Q: The target is acyl carrier protein from Treponema pallidum subsp. pallidum: MDELFLRMRALVAEKLEVEEASITLDSSFRGDLGADSLDTYELVYAIEEEMGITIPDEKANEFETVRDAYEFIKSKVT

The starting design is an 87-residue minibinder: SEEERKRRQARRVAKFKDALADLQEVNAAEPSPEGSFLVAEGEAIVDVHEREGLDFAELTRLGLIDDDATGLLVWRMLRYARDVRRR

Modelled complex:
């Protein structure tokens, strides 16, 4: 299992208050995980702090699935 | 449950207030037009919450605040405070 994915999954589970094991790459933040906009932006901030990266404003609005966020983060930390 | 929903909403209000308090402290120490604007925007949200006695979900449902705008605002407040500290 990818270490980056596991770290991101743990953050998503914490911030959205969902079971970590229920989170997959195909999970939709809004549709499957119940996120609203406040949840989404708090999660983005937490990811920036945890991973030491900067997420552009326009990119944060484009994350629909866990995969969207994962692929972006992966591109920035590798 | 309705009890769990209320607790989640209370935590969201508390987190928003914490972000605003942190920004207020930072902007008081190093005032700026951008910091002052964000403080005013955050204070307006808290004022509506306290005046109406309603959580953010209820305020959004009634059209008194906007969900997307409030989410973006908290992110801008957090990032601004962080950026000032880092210089």
């Amino acid at each position: 299992m990818d270490e980056l994915f596991l770290r991101m999954r743990a953050l998503v589970a914490e911030k959205l208050e969902v079971e970590e094991a229920s989170i997959t790459l195909d999970s939709s933040f809004r549709g499957d995980l119940g996120a609203d906009s406040l949840d989404t932006y708090e999660l983005v901030y937490a990811i920036e702090e945890e991973m030491g990266i900067t997420i552009p404003d326009e990119k944060a609005n484009e994350f629909e699935t866990v995969r969207d966020a994962y692929e972006f983060i992966k591109s920035k930390v590798t | 449950s309705e009890e769990e929903r209320k607790r989640r909403q209370a935590r969201r209000v508390a987190k928003f207030k914490d972000a605003l308090a942190d920004l207020q402290e930072v902007n008081a120490a190093e005032p700026s037009p951008e910091g002052s604007f964000l403080v005013a925007e955050g204070e307006a949200i808290v004022d509506v919450h306290e005046r109406e006695g309603l959580d953010f979900a209820e305020l959004t449902r009634l059209g008194l605040i906007d969900d997307d705008a409030t989410g973006l605002l908290v992110w801008r407040m957090l990032r601004y405070a962080r950026d000032v500290r880092r210089r």

How does it sit?

A: All structures and outcomes here are computational predictions, not measurements. The binder uses its first and fourth helices. On the first, Arg8, Arg11, Arg12 and Lys15 pair with the target's acidic Glu17, Asp36, Asp39 and Glu42. On the fourth, Leu72, Val74, Trp75 and Leu78 cover target Leu38, Tyr41, Val44 and Tyr45, while Arg79 and Arg82 reach further acidic residues.

Q: Binder Gly71 grazes target Ser37, Leu38 and Tyr41; Arg79 rests on target Tyr45 and pairs with Glu48 and Asp57. Would binding be better or worse after p.Gly71Trp/p.Arg79Leu?

A: Far worse, by prediction. The mutant has no reliable placement from which to read contacts. Tryptophan may not fit where glycine lies so close to the target, though neither mutation is isolated.

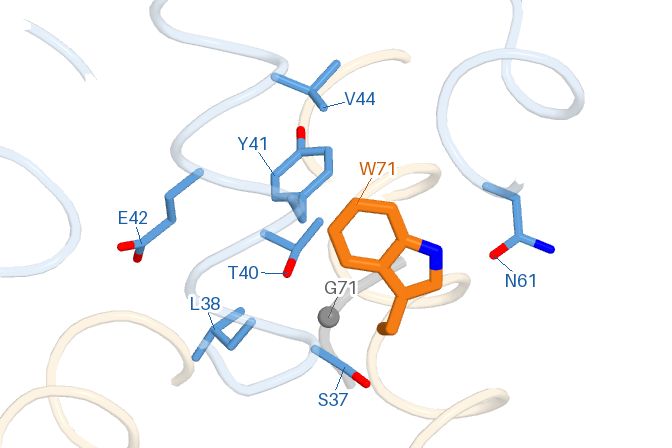
Binder p.Gly71Trp, old side chain gray and new orange, with target residues including Ser37, Leu38 and Tyr41 in blue. These views use one predicted model apiece and draw its polar contacts as dashes; the description keeps to bonds found in a majority of the models.

Q: Binder Arg11 pairs with target Glu17, and binder Lys15 with target Glu42, near the target's own Lys15. Is the binder improved by p.Arg11His/p.Lys15Tyr?

A: It appears so in the model, and this becomes the baseline. Both new rings lie against target Glu42, His11 adding a hydrogen bond, while binder Arg7 takes over Glu17. Added packing and relief of lysine repulsion may both help.

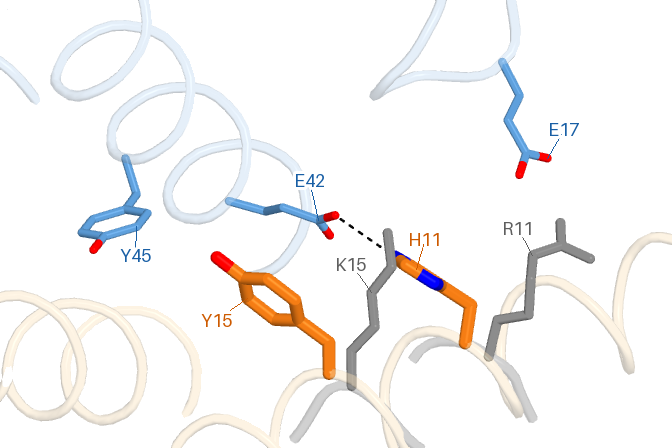
Binder p.Arg11His/p.Lys15Tyr with target Glu17, Glu42 and Tyr45.

Q: Binder Tyr15 rests on target Glu42, and Leu72 on target Tyr41. Would p.Tyr15Asn/p.Leu72Trp hurt the grip?

A: Yes, predicted binding weakens. Trp72 still meets Tyr41, but Asn15 has no lasting partner, and binder Arg7 and His11 lose theirs. Removing the tyrosine may loosen the first helix's hold.

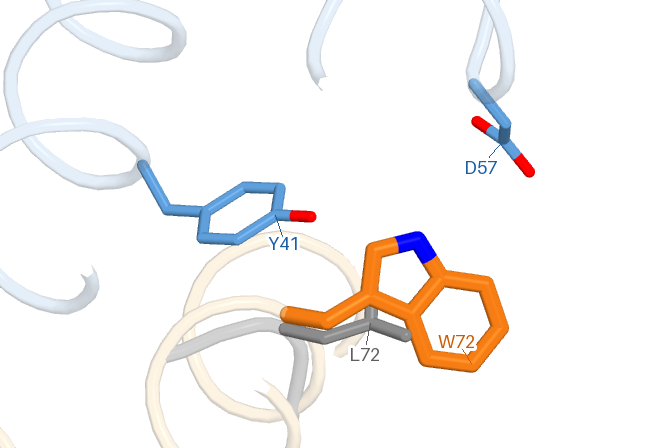
Binder p.Leu72Trp with target Tyr41 and Asp57.

Q: Binder Arg12 forms salt bridges to target Asp36 and Asp39 and leans on Leu38. Can p.Arg12Lys be regarded as beneficial?

A: Yes, computed binding improves, and the baseline takes it. Lysine keeps the same partners, while binder Arg82 gains target Tyr45 and some hydrogen bonds to target Ser37 disappear. These contacts do not clearly explain the gain.

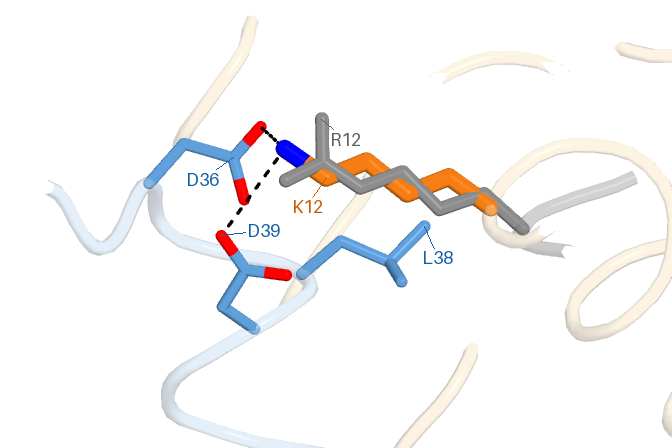
Binder p.Arg12Lys with target Asp36, Leu38 and Asp39.

Q: Binder Arg7 pairs with target Glu17; Arg8 holds target Asp39 and the Leu16 backbone. Is binding lower or higher after p.Arg7His/p.Arg8Leu?

A: Much lower, as modelled. His7 finds no stable partner and Leu8 only brushes Glu17. Losing positive charge beside this acidic patch is the likely cost.

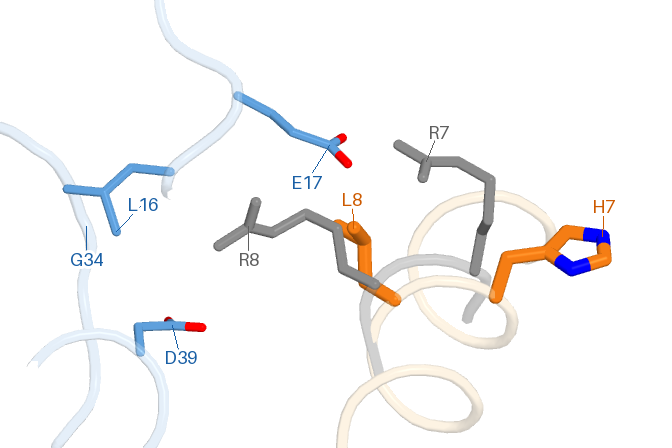
Binder p.Arg7His/p.Arg8Leu with target Leu16, Glu17 and Asp39.

Q: Binder Asp68 pairs with target Arg30. Does p.Asp68His make the binder stick better?

A: Yes, slightly, in the prediction, and it joins the baseline. His68 trades the salt bridge for packing against target Tyr41. Shedding a negative charge may also suit so acidic a target.

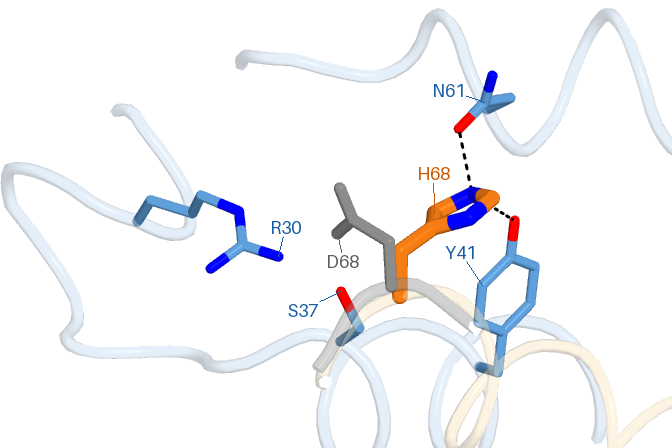
Binder p.Asp68His with target Arg30, Tyr41 and Asn61.

Q: Binder Glu4 sits near the like-charged target Glu17. Would binding be better or worse after p.Glu4His?

A: Neither; it is expected to be similar, so the baseline stands. His4 touches Glu17 without the repulsion, which suggests that repulsion costs little.

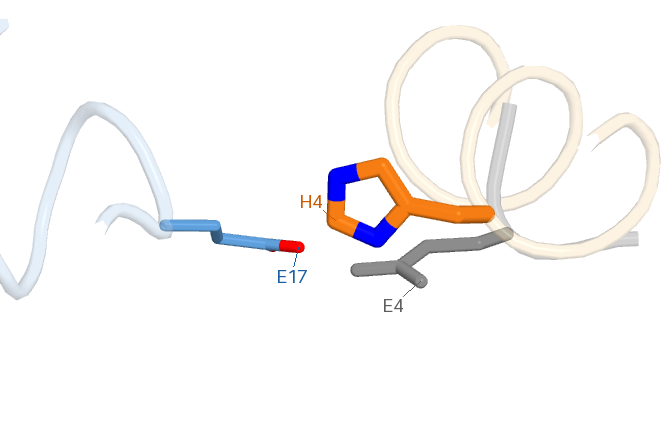
Binder p.Glu4His with target Glu17.

Q: Binder Gly42 has no lasting contact; Asp67 pairs with target Arg30 and hydrogen-bonds to Ser37, close to Asp36. Is the binder improved by p.Gly42Ala/p.Asp67Glu?

A: It appears not; predicted binding hardly changes, and neither is kept. Ala42 stays off the target. Glu67 adds packing against target Asp36 and Leu38 but keeps the same attractions and repulsion, perhaps explaining the tie.

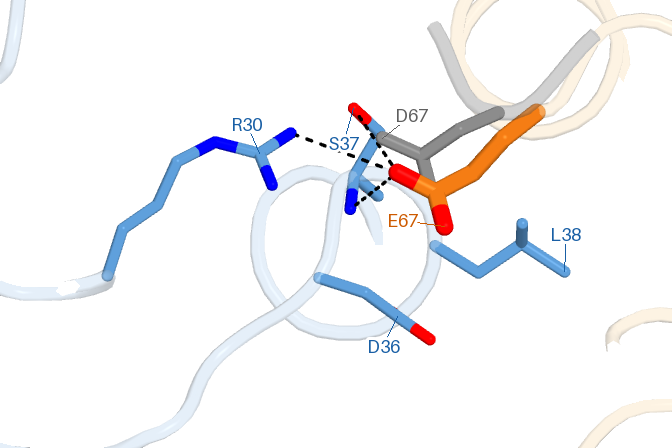
Binder p.Asp67Glu with target Arg30, Asp36, Ser37 and Leu38.

Q: Binder Glu4 still faces target Glu17. Would p.Glu4Asn hurt the grip?

A: No, modelled binding holds steady, and Glu4 stays. Asn4 makes no persistent contact, so this position seems peripheral.

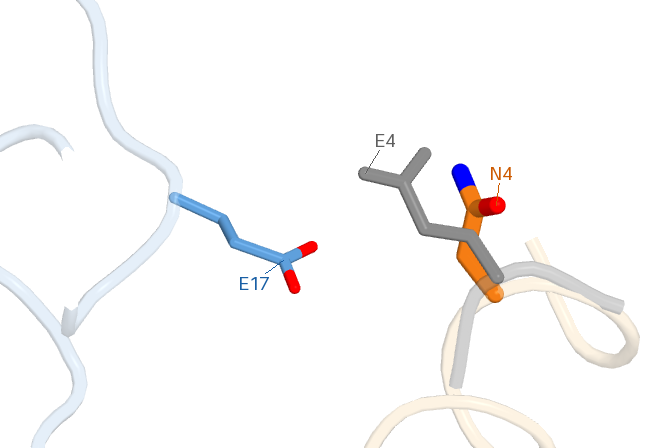
Binder p.Glu4Asn with target Glu17.

Q: Binder Arg7 pairs with target Glu17. Trp75 covers target Tyr41, Val44, Tyr45, Ile55, Asp57 and Ala60, and hydrogen-bonds to Glu48. Is p.Arg7Ala/p.Trp75Phe beneficial?

A: Yes, by prediction, making it the baseline. Ala7 lets go of the target, while Phe75 keeps Tyr41, Val44, Tyr45 and Glu48 without the hydrogen bond. The smaller ring may seat the helix better, as binder Arg79 gains target Glu48 and the Ile55 backbone. Arg7 looks dispensable, which points to Arg8 in the earlier double loss.

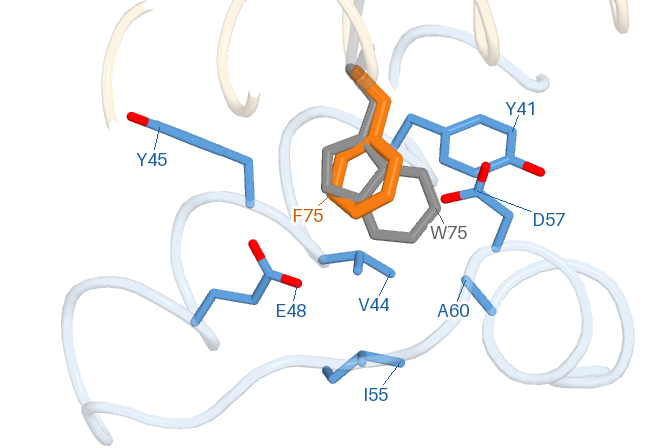
Binder p.Trp75Phe with target Tyr41, Val44, Tyr45 and Glu48.

Q: Binder Tyr15 lies against target Glu42, and Leu78 against target Tyr45. Is binding lower or higher after p.Tyr15Thr/p.Leu78Met?

A: Lower, as computed. Met78 retains Tyr45, but Thr15 scarcely reaches Glu42, and binder Arg8 loses its salt bridge to target Asp39. The shortened residue 15 is the likelier cause.

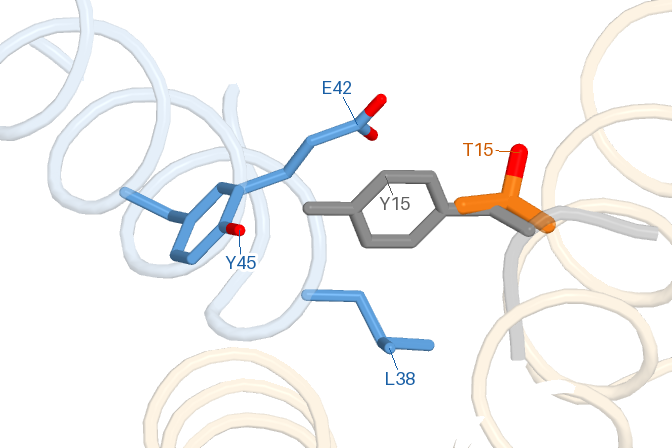
Binder p.Tyr15Thr with target Leu38, Glu42 and Tyr45.

Q: Binder Arg76 pairs with target Asp57, and Tyr15 covers target Glu42. Does p.Tyr15Lys/p.Arg76Lys make the binder stick better?

A: No, predicted binding worsens. Lys15 forms a salt bridge with Glu42, but Lys76 only skims Asp57, and binder Arg8 again loses target Asp39. The new charge pair apparently cannot repay those losses.

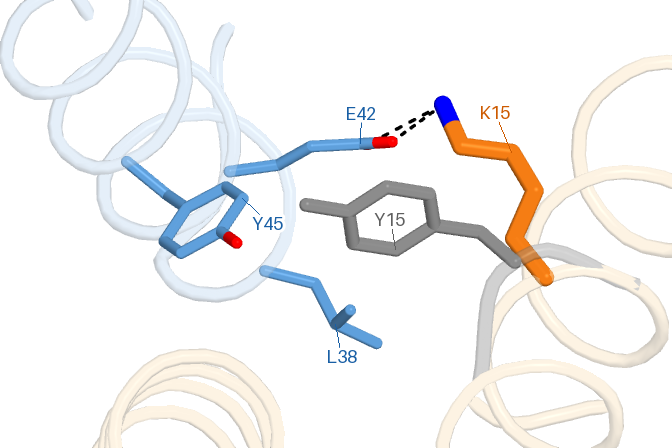
Binder p.Tyr15Lys with target Leu38, Glu42 and Tyr45.

Q: Binder Gly71 skims target Ser37, Leu38 and Tyr41; Phe75 sits among target Tyr41, Val44, Tyr45 and Glu48. Would p.Gly71Phe/p.Phe75Ile bind better or worse?

A: Far worse, the model suggests. Phe71 presses on glycine's neighbours, Ile75 misses Glu48, and binder Lys12 loses target Asp36. Both mutants with a ring at 71 fare badly, suggesting crowding, although each carries a second mutation.

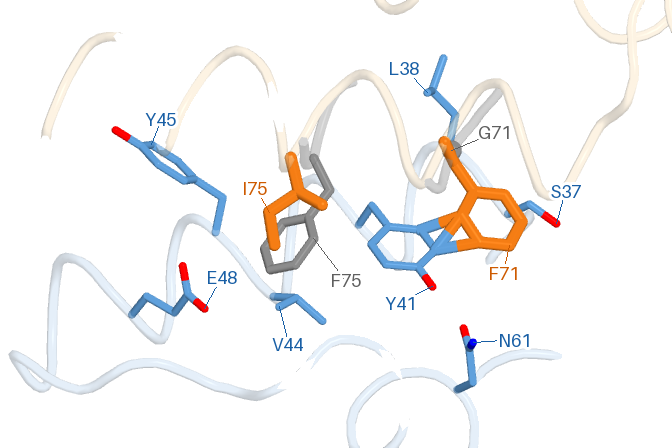
Binder p.Gly71Phe/p.Phe75Ile with target Ser37, Leu38, Tyr41, Val44 and Tyr45.

Q: With binder Tyr15 resting on target Glu42, is the design improved by p.Tyr15Thr alone?

A: It appears not; computed binding worsens. Thr15 hardly meets Glu42, and binder Arg8 parts from target Asp39. This isolates position 15, where the ring probably supports the first helix's placement.

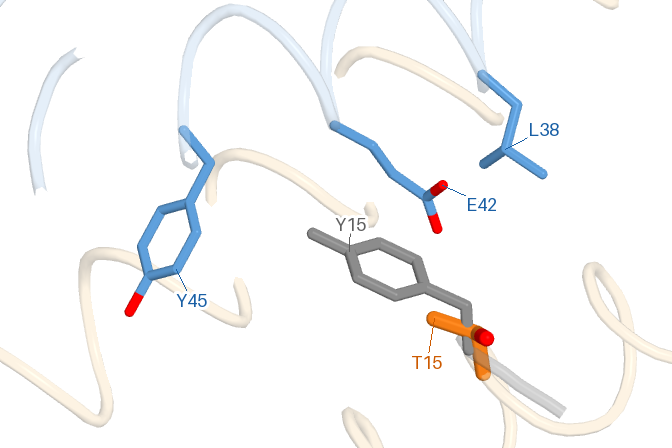
Binder p.Tyr15Thr with target Leu38, Glu42 and Tyr45.

Q: Binder Lys12 pairs with target Asp36 and Asp39, and Arg79 with target Glu48 and Asp57. Would p.Lys12Asn/p.Arg79Leu hurt the grip?

A: No, binding is expected to hold steady, and the baseline is unchanged. Asn12 hydrogen-bonds to Asp36 and Asp39, and Leu79 settles on target Tyr45, perhaps offsetting the lost salt bridges. That casts further suspicion on Trp71 in the first mutant.

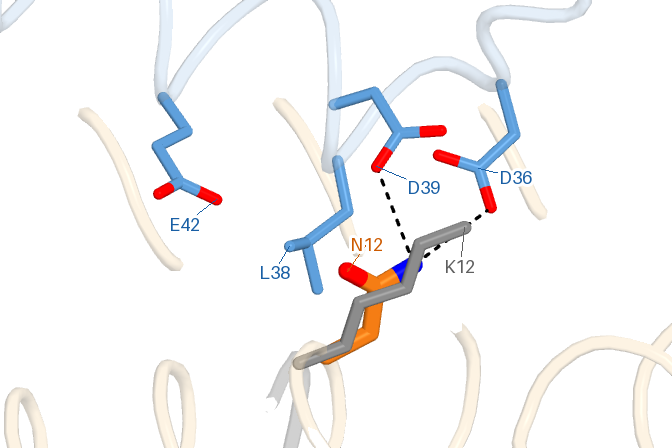
Binder p.Lys12Asn with target Asp36, Leu38 and Asp39.

Q: Besides holding those aspartates, binder Lys12 leans on target Leu38, which binder Val74 just brushes. Can p.Lys12Tyr/p.Val74Leu be considered beneficial?

A: No, it is predicted to be strongly detrimental. Tyr12 touches Leu38 and hydrogen-bonds to target Asp39 but abandons Asp36, while Leu74 gains nothing. A bulky ring may suit the paired aspartates poorly, though Leu74 could share the blame.

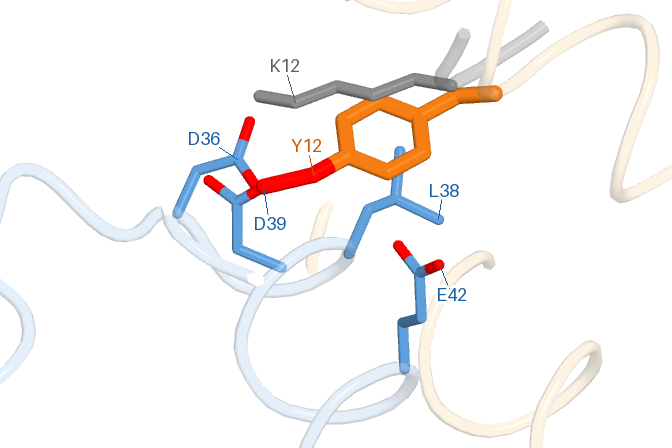
Binder p.Lys12Tyr with target Asp36, Leu38 and Asp39.

Q: Binder His11 hydrogen-bonds to target Glu42; Arg79 holds target Glu48, Asp57 and the Ile55 backbone. Is binding lower or higher after p.His11Arg/p.Arg79Lys?

A: Higher, by prediction, and both are kept. Arg11 regains target Glu17. Lys79 gives up Asp57, keeps Glu48 and Ile55, and lies along target Tyr45. With binder Arg7 gone, a positive charge at 11 may matter more, but the two effects are not separated.

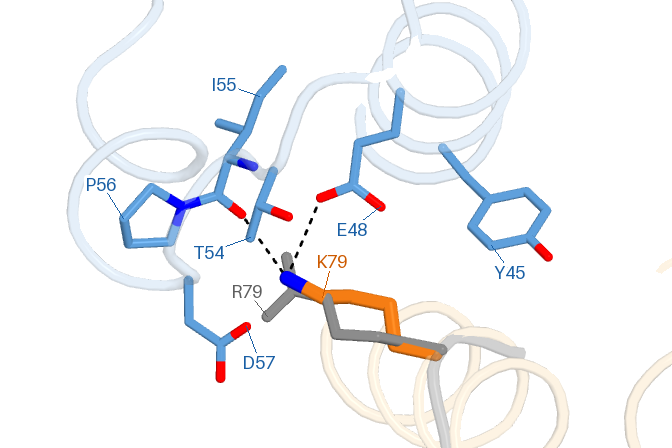
Binder p.Arg79Lys with target Tyr45, Glu48, Ile55 and Asp57.

Q: Which design is best overall?

A: That last mutant, with a confidently modelled interface and far better predicted binding than the start: SEEERKARQARKVAYFKDALADLQEVNAAEPSPEGSFLVAEGEAIVDVHEREGLDFAELTRLGLIDDHATGLLVFRMLKYARDVRRR

It carries p.Arg7Ala/p.Arg12Lys/p.Lys15Tyr/p.Asp68His/p.Trp75Phe/p.Arg79Lys, with position 11 back to arginine.

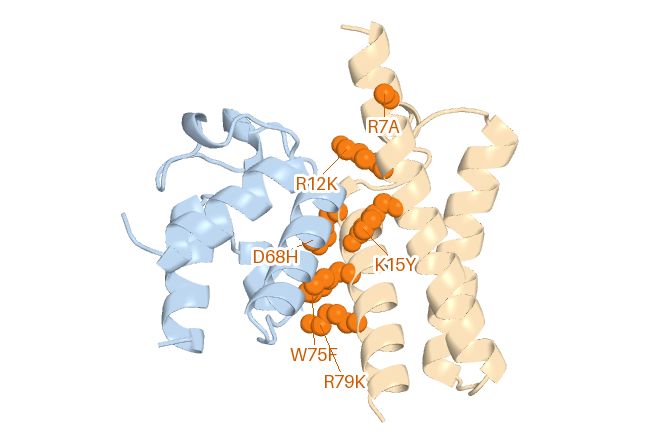
The final complex, target pale blue and binder pale orange, with side chains that differ from the start as orange spheres.

Q: What does this target want from a binder?

A: The predictions favor a hydrophobic centre flanked by positive charge. Centrally, binder His68, Leu72, Phe75 and Leu78 cover the patch around target Tyr41 and Tyr45, with glycine at 71. On one flank, binder Arg8, Arg11 and Lys12 meet target Glu17, Asp36 and Asp39, while the binder's Tyr15 ring lies on target Glu42. On the other, binder Arg76, Lys79, Arg82 and Arg86 meet target Asp57, Glu48 and Glu49.

The clearest thing to avoid is shortening binder Tyr15. Paired mutations also argue, less directly, against bulk at 71, tyrosine at 12 and losing Arg8. The changes tried at binder positions 4, 42 and 67 make little predicted difference.